# Reshaping a nanobody against a DUF982 protein

The starting design is a 115-residue nanobody that sits against a helical surface of a DUF982 domain-containing protein from Nitrobacteraceae. The complexes described here are models, and every binding outcome is a prediction drawn from them, not a measurement.

Target sequence: MGQMQRFEETEASTFTPVSLGYRQMASSLGKKASMSSDPREIRDLLDLAKSWLLLAENEELMASEARSMSARF

Starting nanobody: EVQLVESGGGLVQTGDSLRLSCAASGSLSNIKMMAWFRQAPGKQRELVARVFGADNTWYADFAKVRFTISRDTAKQTVYLQMSSLRPEDTAVYYCAVIDGDKLYWGQGTQVTVSS

Predicted starting complex, target first:
């Protein structure tokens, strides 16, 4: 739905090609962690995956805020 | 609370190099990642490079050849060495860190590359 006048309902649904890429990187690291038997490696892989998810969430928040600012015009 | 201060921006010519620095201070607990983003006029902020831990680096495609990120863990400082600068690199460059489970931002430093 291309509703340029809406302000707030799309925050959780504002995935972008960039943020989906970060989420795929996190998913790949999670798969790697599930195949490891080394607790240090598992922790490091999961911590790196979390960092990608935080970057993805930030990208999605910025995209949602840009849509809200645009809708004010 | 984490405070980030960027420095090293300025006006340069095509082909020049610049080194950006960002120092983290405040109530630091566990800096997991340090990163550089940039935002050109009218565009969304984009990730340039990040270092996870001491030396696990990742670069956006446009940065892979010309930029190098590094971290001095003792000084809690991250650097971006930019070489062969082009007009399309003109942007405000922002430092970001993940400390604990939170992402923090600096105020930005302007890089302007003239042709």
């Amino acid at each position: 739905m291309g509703q340029m006048q809406r302000f707030e309902e799309t925050e959780a649904s504002t995935f972008t090609p960039v943020s989906l890429g970060y989420r795929q990187m996190a998913s790949s690291l999670g798969k790697k962690a599930s195949m490891s038997s080394d607790p240090r490696e598992i922790r490091d892989l999961l911590d790196l995956a979390k960092s990608w998810l935080l970057l993805a969430e930030n990208e999605e928040l910025m995209a949602s805020e840009a849509r809200s600012m645009s809708a004010r015009f | 609370e984490v405070q980030l201060v960027e420095s090293g921006g300025g006006l340069v010519q095509t082909g020049d190099s610049l080194r950006l620095s960002c120092a983290a201070s405040g109530s630091l607990s566990n800096i997991k990642m340090m990163a550089w983003f940039r935002q050109a006029p009218g565009k969304q902020r984009e990730l340039v490079a990040r270092v996870f831990g001491a030396d696990n680096t990742w670069y956006a495609d446009f940065a892979k050849v010309r930029f190098t990120i590094s971290r001095d863990t003792a000084k809690q400082t991250v650097y971006l060495q930019m070489s062969s600068l082009r007009p399309e690199d003109t942007a405000v460059y922002y430092c970001a860190v993940i400390d604990g489970d939170k992402l923090y931002w600096g105020q930005g430093t302007q890089v302007t590359v003239s042709s």

Residues are numbered sequentially along each chain, not by an antibody scheme. In CDR1, K32 forms a salt bridge with target D47, and M33 rests on target L55. In CDR2, F52 covers target D47, L48 and S51, while W58 lies against target M25 and W52. CDR3 sets I98 against target S51 and L54, and L103 against target L55 and N58. Framework residues F37, R45 and L47 meet target L55, M62 and Y22, respectively.

Each trial makes substitutions in the parent, the best design so far, and is compared with it.

## 1. What do W58F and L103H do together?

Binder W58 touches target M25 and W52, and binder L103 touches target L55 and N58. Changing both is predicted to impair binding severely, and the variant has no reliable docked position. A smaller ring at 58 or a polar ring at 103 could be responsible, but the pair does not separate them.

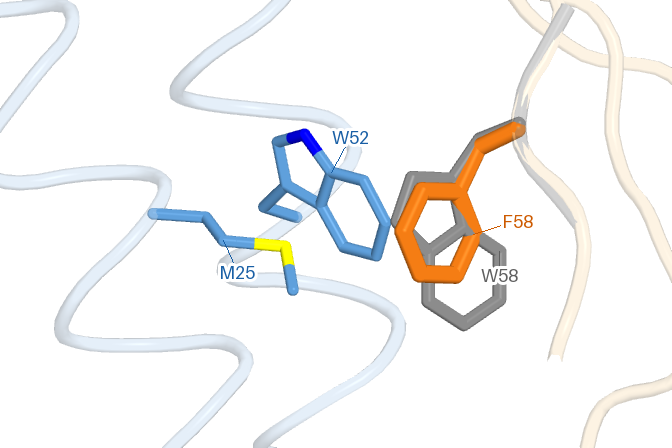
W58F laid onto the parent's pose near target M25 and W52, with the old side chain gray, the new one orange and target residues blue. Only one of the repeated predictions is pictured each time, with dashes for its possible hydrogen bonds; the text counts only contacts that most of the models share.

## 2. How does the interface take F52Y and L103I?

Binder F52 lies over target D47, L48 and S51, while L103 meets target L55 and N58. This variant is predicted to bind more weakly. Y52 loses target S51, although I103 keeps the leucine's partners and adds target L54, and binder I98 gains target L55. The extra hydroxyl may move the ring away from the serine, though isoleucine's different shape could also matter.

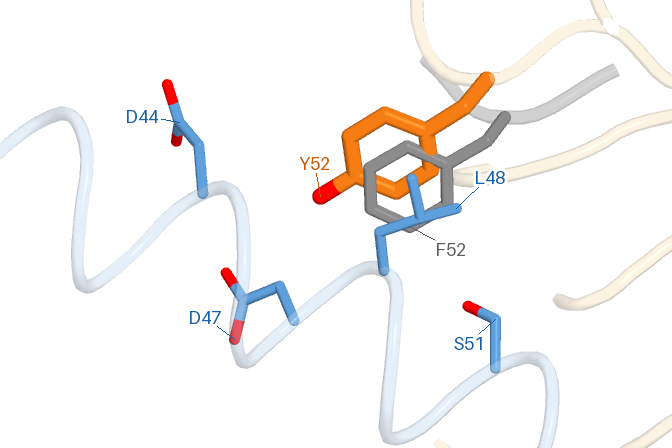
F52Y beside target D44, D47, L48 and S51.

## 3. What happens with K32Y?

Binder K32 pairs its positive charge with target D47. Tyrosine here is predicted to destabilize the complex greatly, leaving its arrangement uncertain. With only one substitution, the likely explanation is simple: a neutral aromatic ring cannot replace the salt bridge.

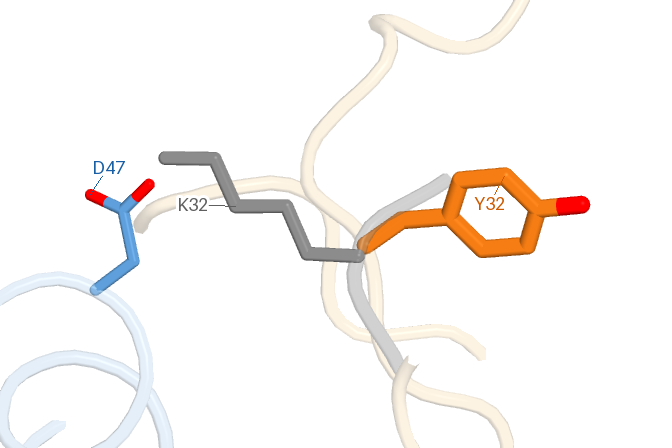
K32Y laid onto the parent's pose beside target D47.

## 4. Do N56D and T57A make a difference?

In CDR2, N56 only grazes target L48, and T57 has no lasting contact with the target. The pair is predicted to be harmless but no real help, so the parent stays. Both positions remain peripheral, which probably explains the tolerance, although binder F52 loses touch with target S51.

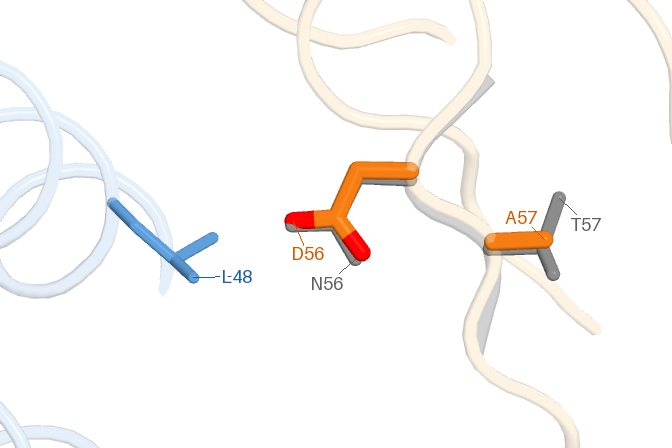
N56D and T57A near target L48.

## 5. What comes of F52L and I98D?

Binder F52 and I98 both touch target S51, with F52 also covering target D47 and L48, and I98 reaching target L54. The modelled interface deteriorates sharply, and no dependable pose emerges. Losing the flat ring may hurt, as may placing a charge beside a leucine, where it would have to shed water without an obvious partner.

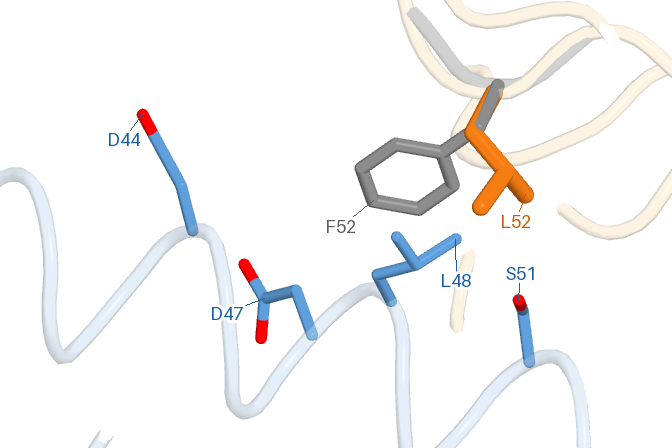
F52L laid onto the parent's pose among target D44, D47, L48 and S51.

## 6. How do R50Y and W58L fare?

Binder R50 brushes target L48 and W52, and binder W58 rests against target M25 and W52. Together the substitutions are predicted to be very harmful. The model cannot place this variant with confidence, so any explanation is tentative: reshaping both neighbours of the target's tryptophan may spoil the fit around it.

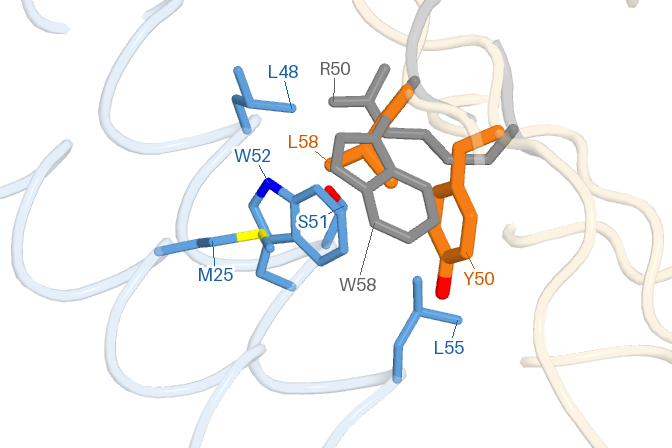
R50Y and W58L laid onto the parent's pose near target M25, L48, S51, W52 and L55.

## 7. What about R50L with L103F?

Binder R50 sits at the edge of target L48 and W52, while L103 lies against target L55 and N58. The variant is predicted to bind much more weakly and has no settled pose. Both new side chains are hydrophobic, so greasiness alone seems insufficient here, though it is unclear which one fits badly.

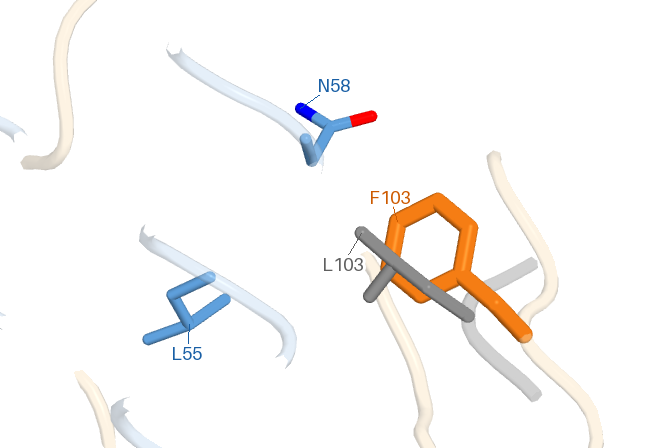
L103F laid onto the parent's pose beside target L55 and N58.

## 8. What does L103N do by itself?

The CDR3 leucine contacts target L55 and N58. Asparagine is predicted to impair binding heavily, and the docking becomes unreliable. The two side chains are similar in size, which suggests that this position needs a nonpolar surface against target L55.

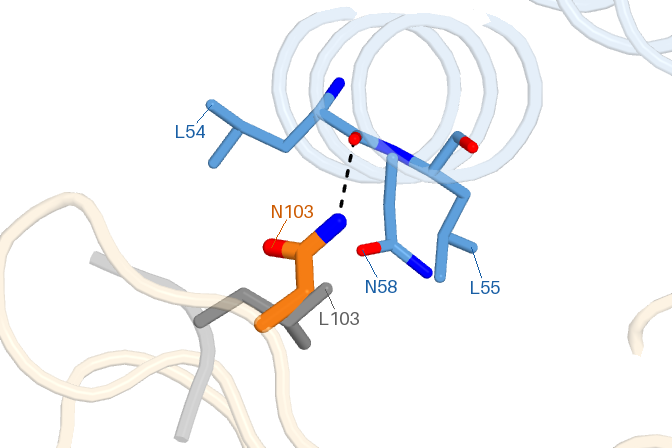
L103N near target L54, L55 and N58.

## 9. Where do M33L and R50I lead?

Binder M33 leans on target L55, and R50 skims target L48 and W52. With both replaced, the modelled interface deteriorates. I50 makes firmer contact with the arginine's partners, but the pose shifts: L33 meets target S51 instead of L55, and binder F52 loses target D47 and S51. The local gain appears to come at the expense of neighbouring contacts.

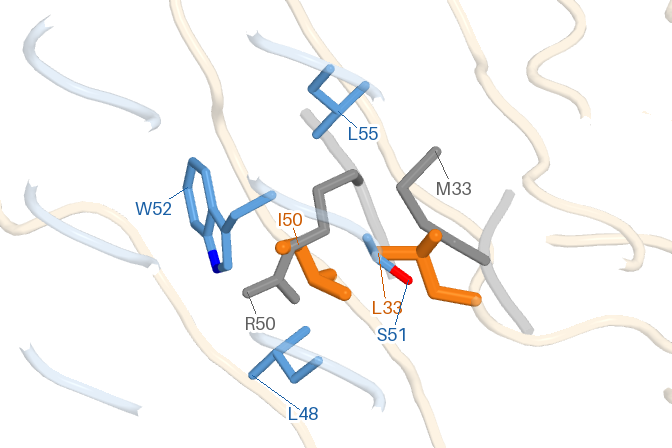
R50I and M33L among target L48, S51, W52 and L55.

## 10. How does F52I change things?

The ring of binder F52 spans target D47, L48 and S51. Isoleucine is predicted to destabilize the complex severely, and no trustworthy pose remains. A branched aliphatic side chain probably cannot lie along this stretch of helix as a flat ring does, an idea that also fits the variant carrying F52L.

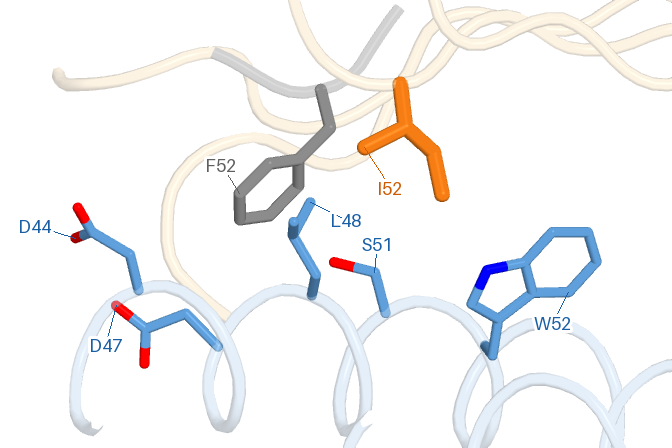
F52I near target D44, D47, L48, S51 and W52.

## 11. What is the effect of D101N and L103G?

In CDR3, D101 lightly touches target L54, and L103 covers target L55 and N58. A much weaker interaction is predicted, with no well-defined arrangement. Glycine removes the nonpolar side chain and may loosen the loop. That agrees with L103N, although D101N could contribute too.

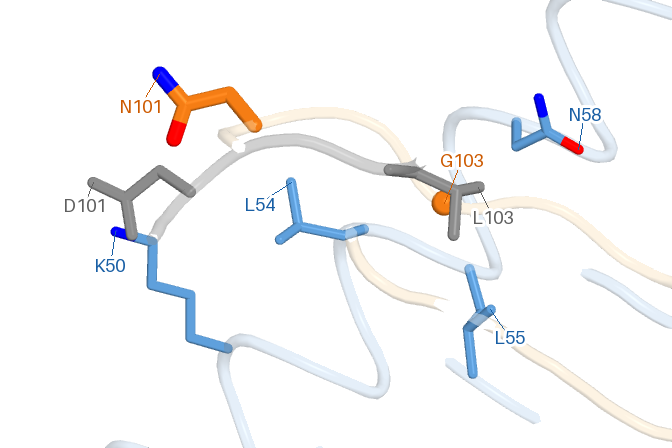
L103G and D101N near target K50, L54, L55 and N58.

## 12. How do R50M and F52H work out?

Binder R50 has only glancing contact with target L48 and W52, while binder F52 lies on target D47, L48 and S51. The pair is predicted to improve binding, and this variant becomes the parent.

M50 settles against target W52. H52 stays against target D47 and L48 and forms hydrogen bonds to target S51 and the backbone of L48. Elsewhere, binder M33 gains target S51 and binder W58 loses target M25. Histidine plausibly suits this partly polar patch because it keeps a compact, flat ring while adding hydrogen bonding, and flexible methionine may adapt well to the tryptophan. Neither was tried alone, so the credit is shared.

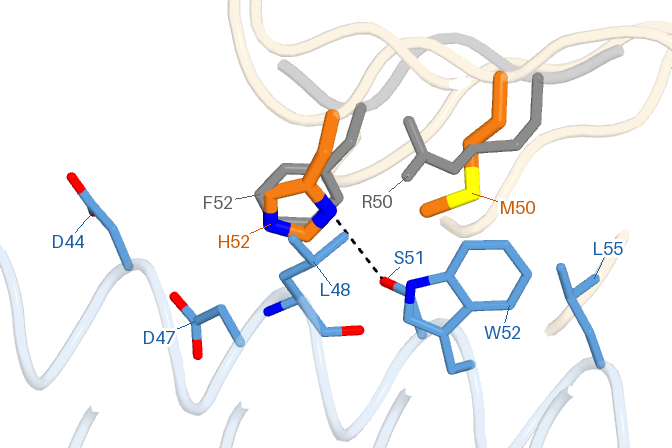
F52H and R50M among target D44, D47, L48, S51, W52 and L55.

## 13. What follows from N56T and D101W?

In the current parent, N56 grazes target L48 and D101 forms a salt bridge with target K50. The variant is predicted to bind more tightly, and both substitutions are carried forward.

T56 remains marginal, while W101 spreads across target D47, K50 and L54. Binder W58 regains target M25, but M33 loses target S51 and L55, and H52 gives up its backbone hydrogen bond. A broad ring against the leucine and the lysine's hydrocarbon stem may outweigh an exposed salt bridge. The contacts point to W101, though its effect is not isolated from N56T.

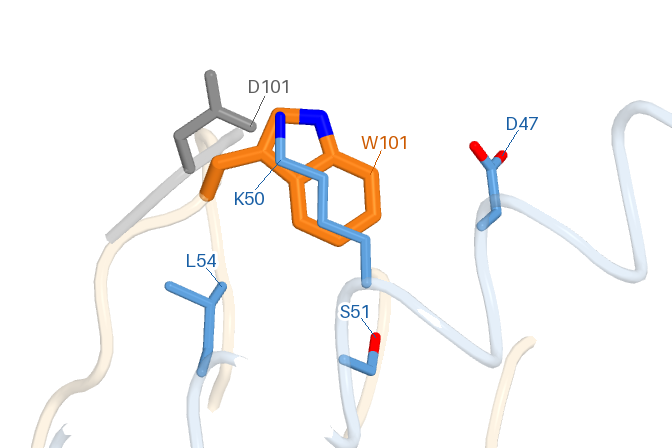
D101W beside target D47, K50, S51 and L54.

## 14. Does A54V matter?

Binder A54, in CDR2, makes no consistent contact with the target. Predicted binding is essentially unchanged, and the parent is kept. Valine does not reach the target either, so its extra bulk probably has nothing to act on.

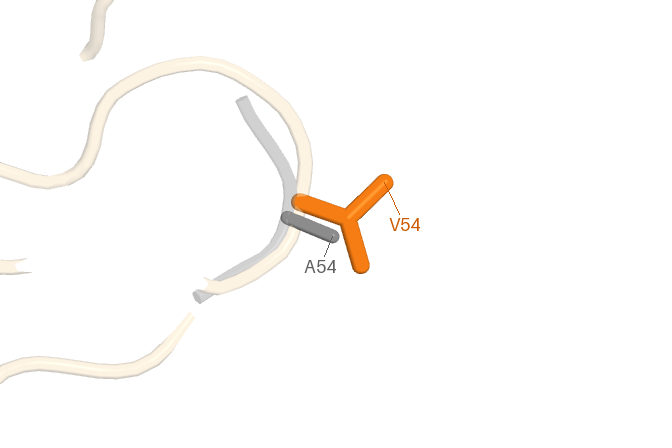
A54V, with no target residue close enough to be drawn.

## 15. How do K32I and L103F play out?

Binder K32 still pairs with target D47, and L103 still meets target L55 and N58. The combination is predicted to be strongly harmful. F103 keeps the leucine's contacts, and binder M33 recovers target S51 and L55. However, I32 only brushes target K50 and S51, and binder W101 loses target D47. Given K32Y, the missing salt bridge is the likelier cause, but L103F cannot be cleared, since it also appeared in the poorly ranked variant of trial 7.

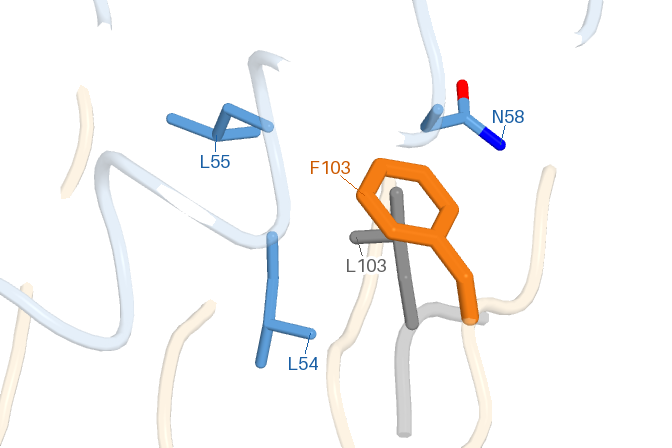
L103F beside target L54, L55 and N58.

## 16. What does W58I do on its own?

Binder W58 lies against target M25 and W52. Isoleucine is predicted to stabilize the complex, and the substitution is kept.

I58 contacts target L48 instead. Binder H52 now also rests against target S51, and framework W105 gains a hydrogen bond to target N58, while binder L47 loses target Y22. The smaller side chain may let the nanobody seat better along the helix. W58F and W58L came with other substitutions and on a different parent, so those trials did not show that tryptophan was required.

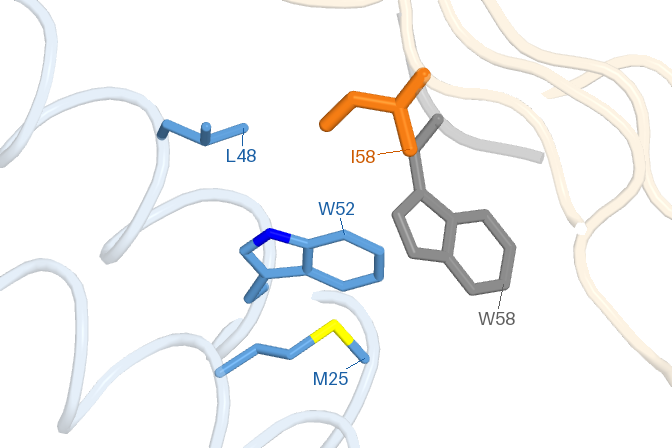
W58I near target M25, L48 and W52.

## What does this target want from a binder?

The best design comes from trial 16 and carries R50M, F52H, N56T, W58I and D101W. It is predicted to bind far more tightly than the starting design, with a confidently modelled interface.

Final nanobody: EVQLVESGGGLVQTGDSLRLSCAASGSLSNIKMMAWFRQAPGKQRELVAMVHGADTTIYADFAKVRFTISRDTAKQTVYLQMSSLRPEDTAVYYCAVIDGWKLYWGQGTQVTVSS

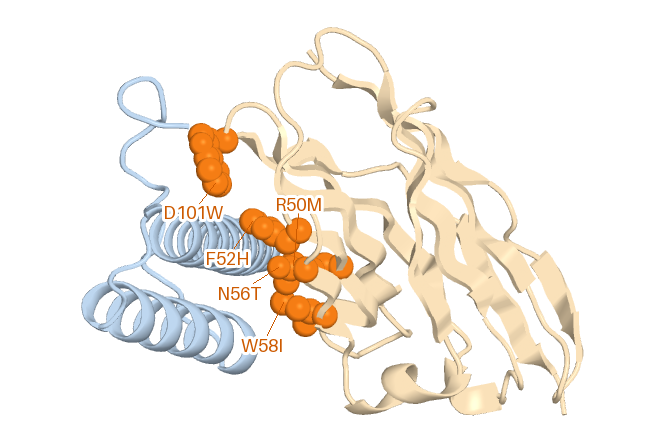
The final complex, with the target pale blue, the binder pale orange and the side chains that differ from the start as orange spheres.

The predictions favor a binder that follows the target helix from D47 to N58. Near D47, they favor lysine at binder position 32 for the salt bridge, and a compact ring at 52, with histidine able to hydrogen-bond to target S51. Methionine at binder 50 and isoleucine at 58 cover target W52 and L48, respectively.

In CDR3, the favored arrangement is hydrophobic: W101 across target D47, K50 and L54, I98 against target S51 and L54, and L103 against target L55 and N58. The framework, never varied here, completes the surface. F37 and W105 meet target L55, R45 and W105 hydrogen-bond to target N58, and Q44 touches target V18.

The clearest things to avoid, going by single substitutions, are losing the lysine at binder 32, replacing the ring at 52 with a branched aliphatic side chain, and making 103 polar. Binder positions 54, 56 and 57 appear more tolerant, but offer little contact with the target.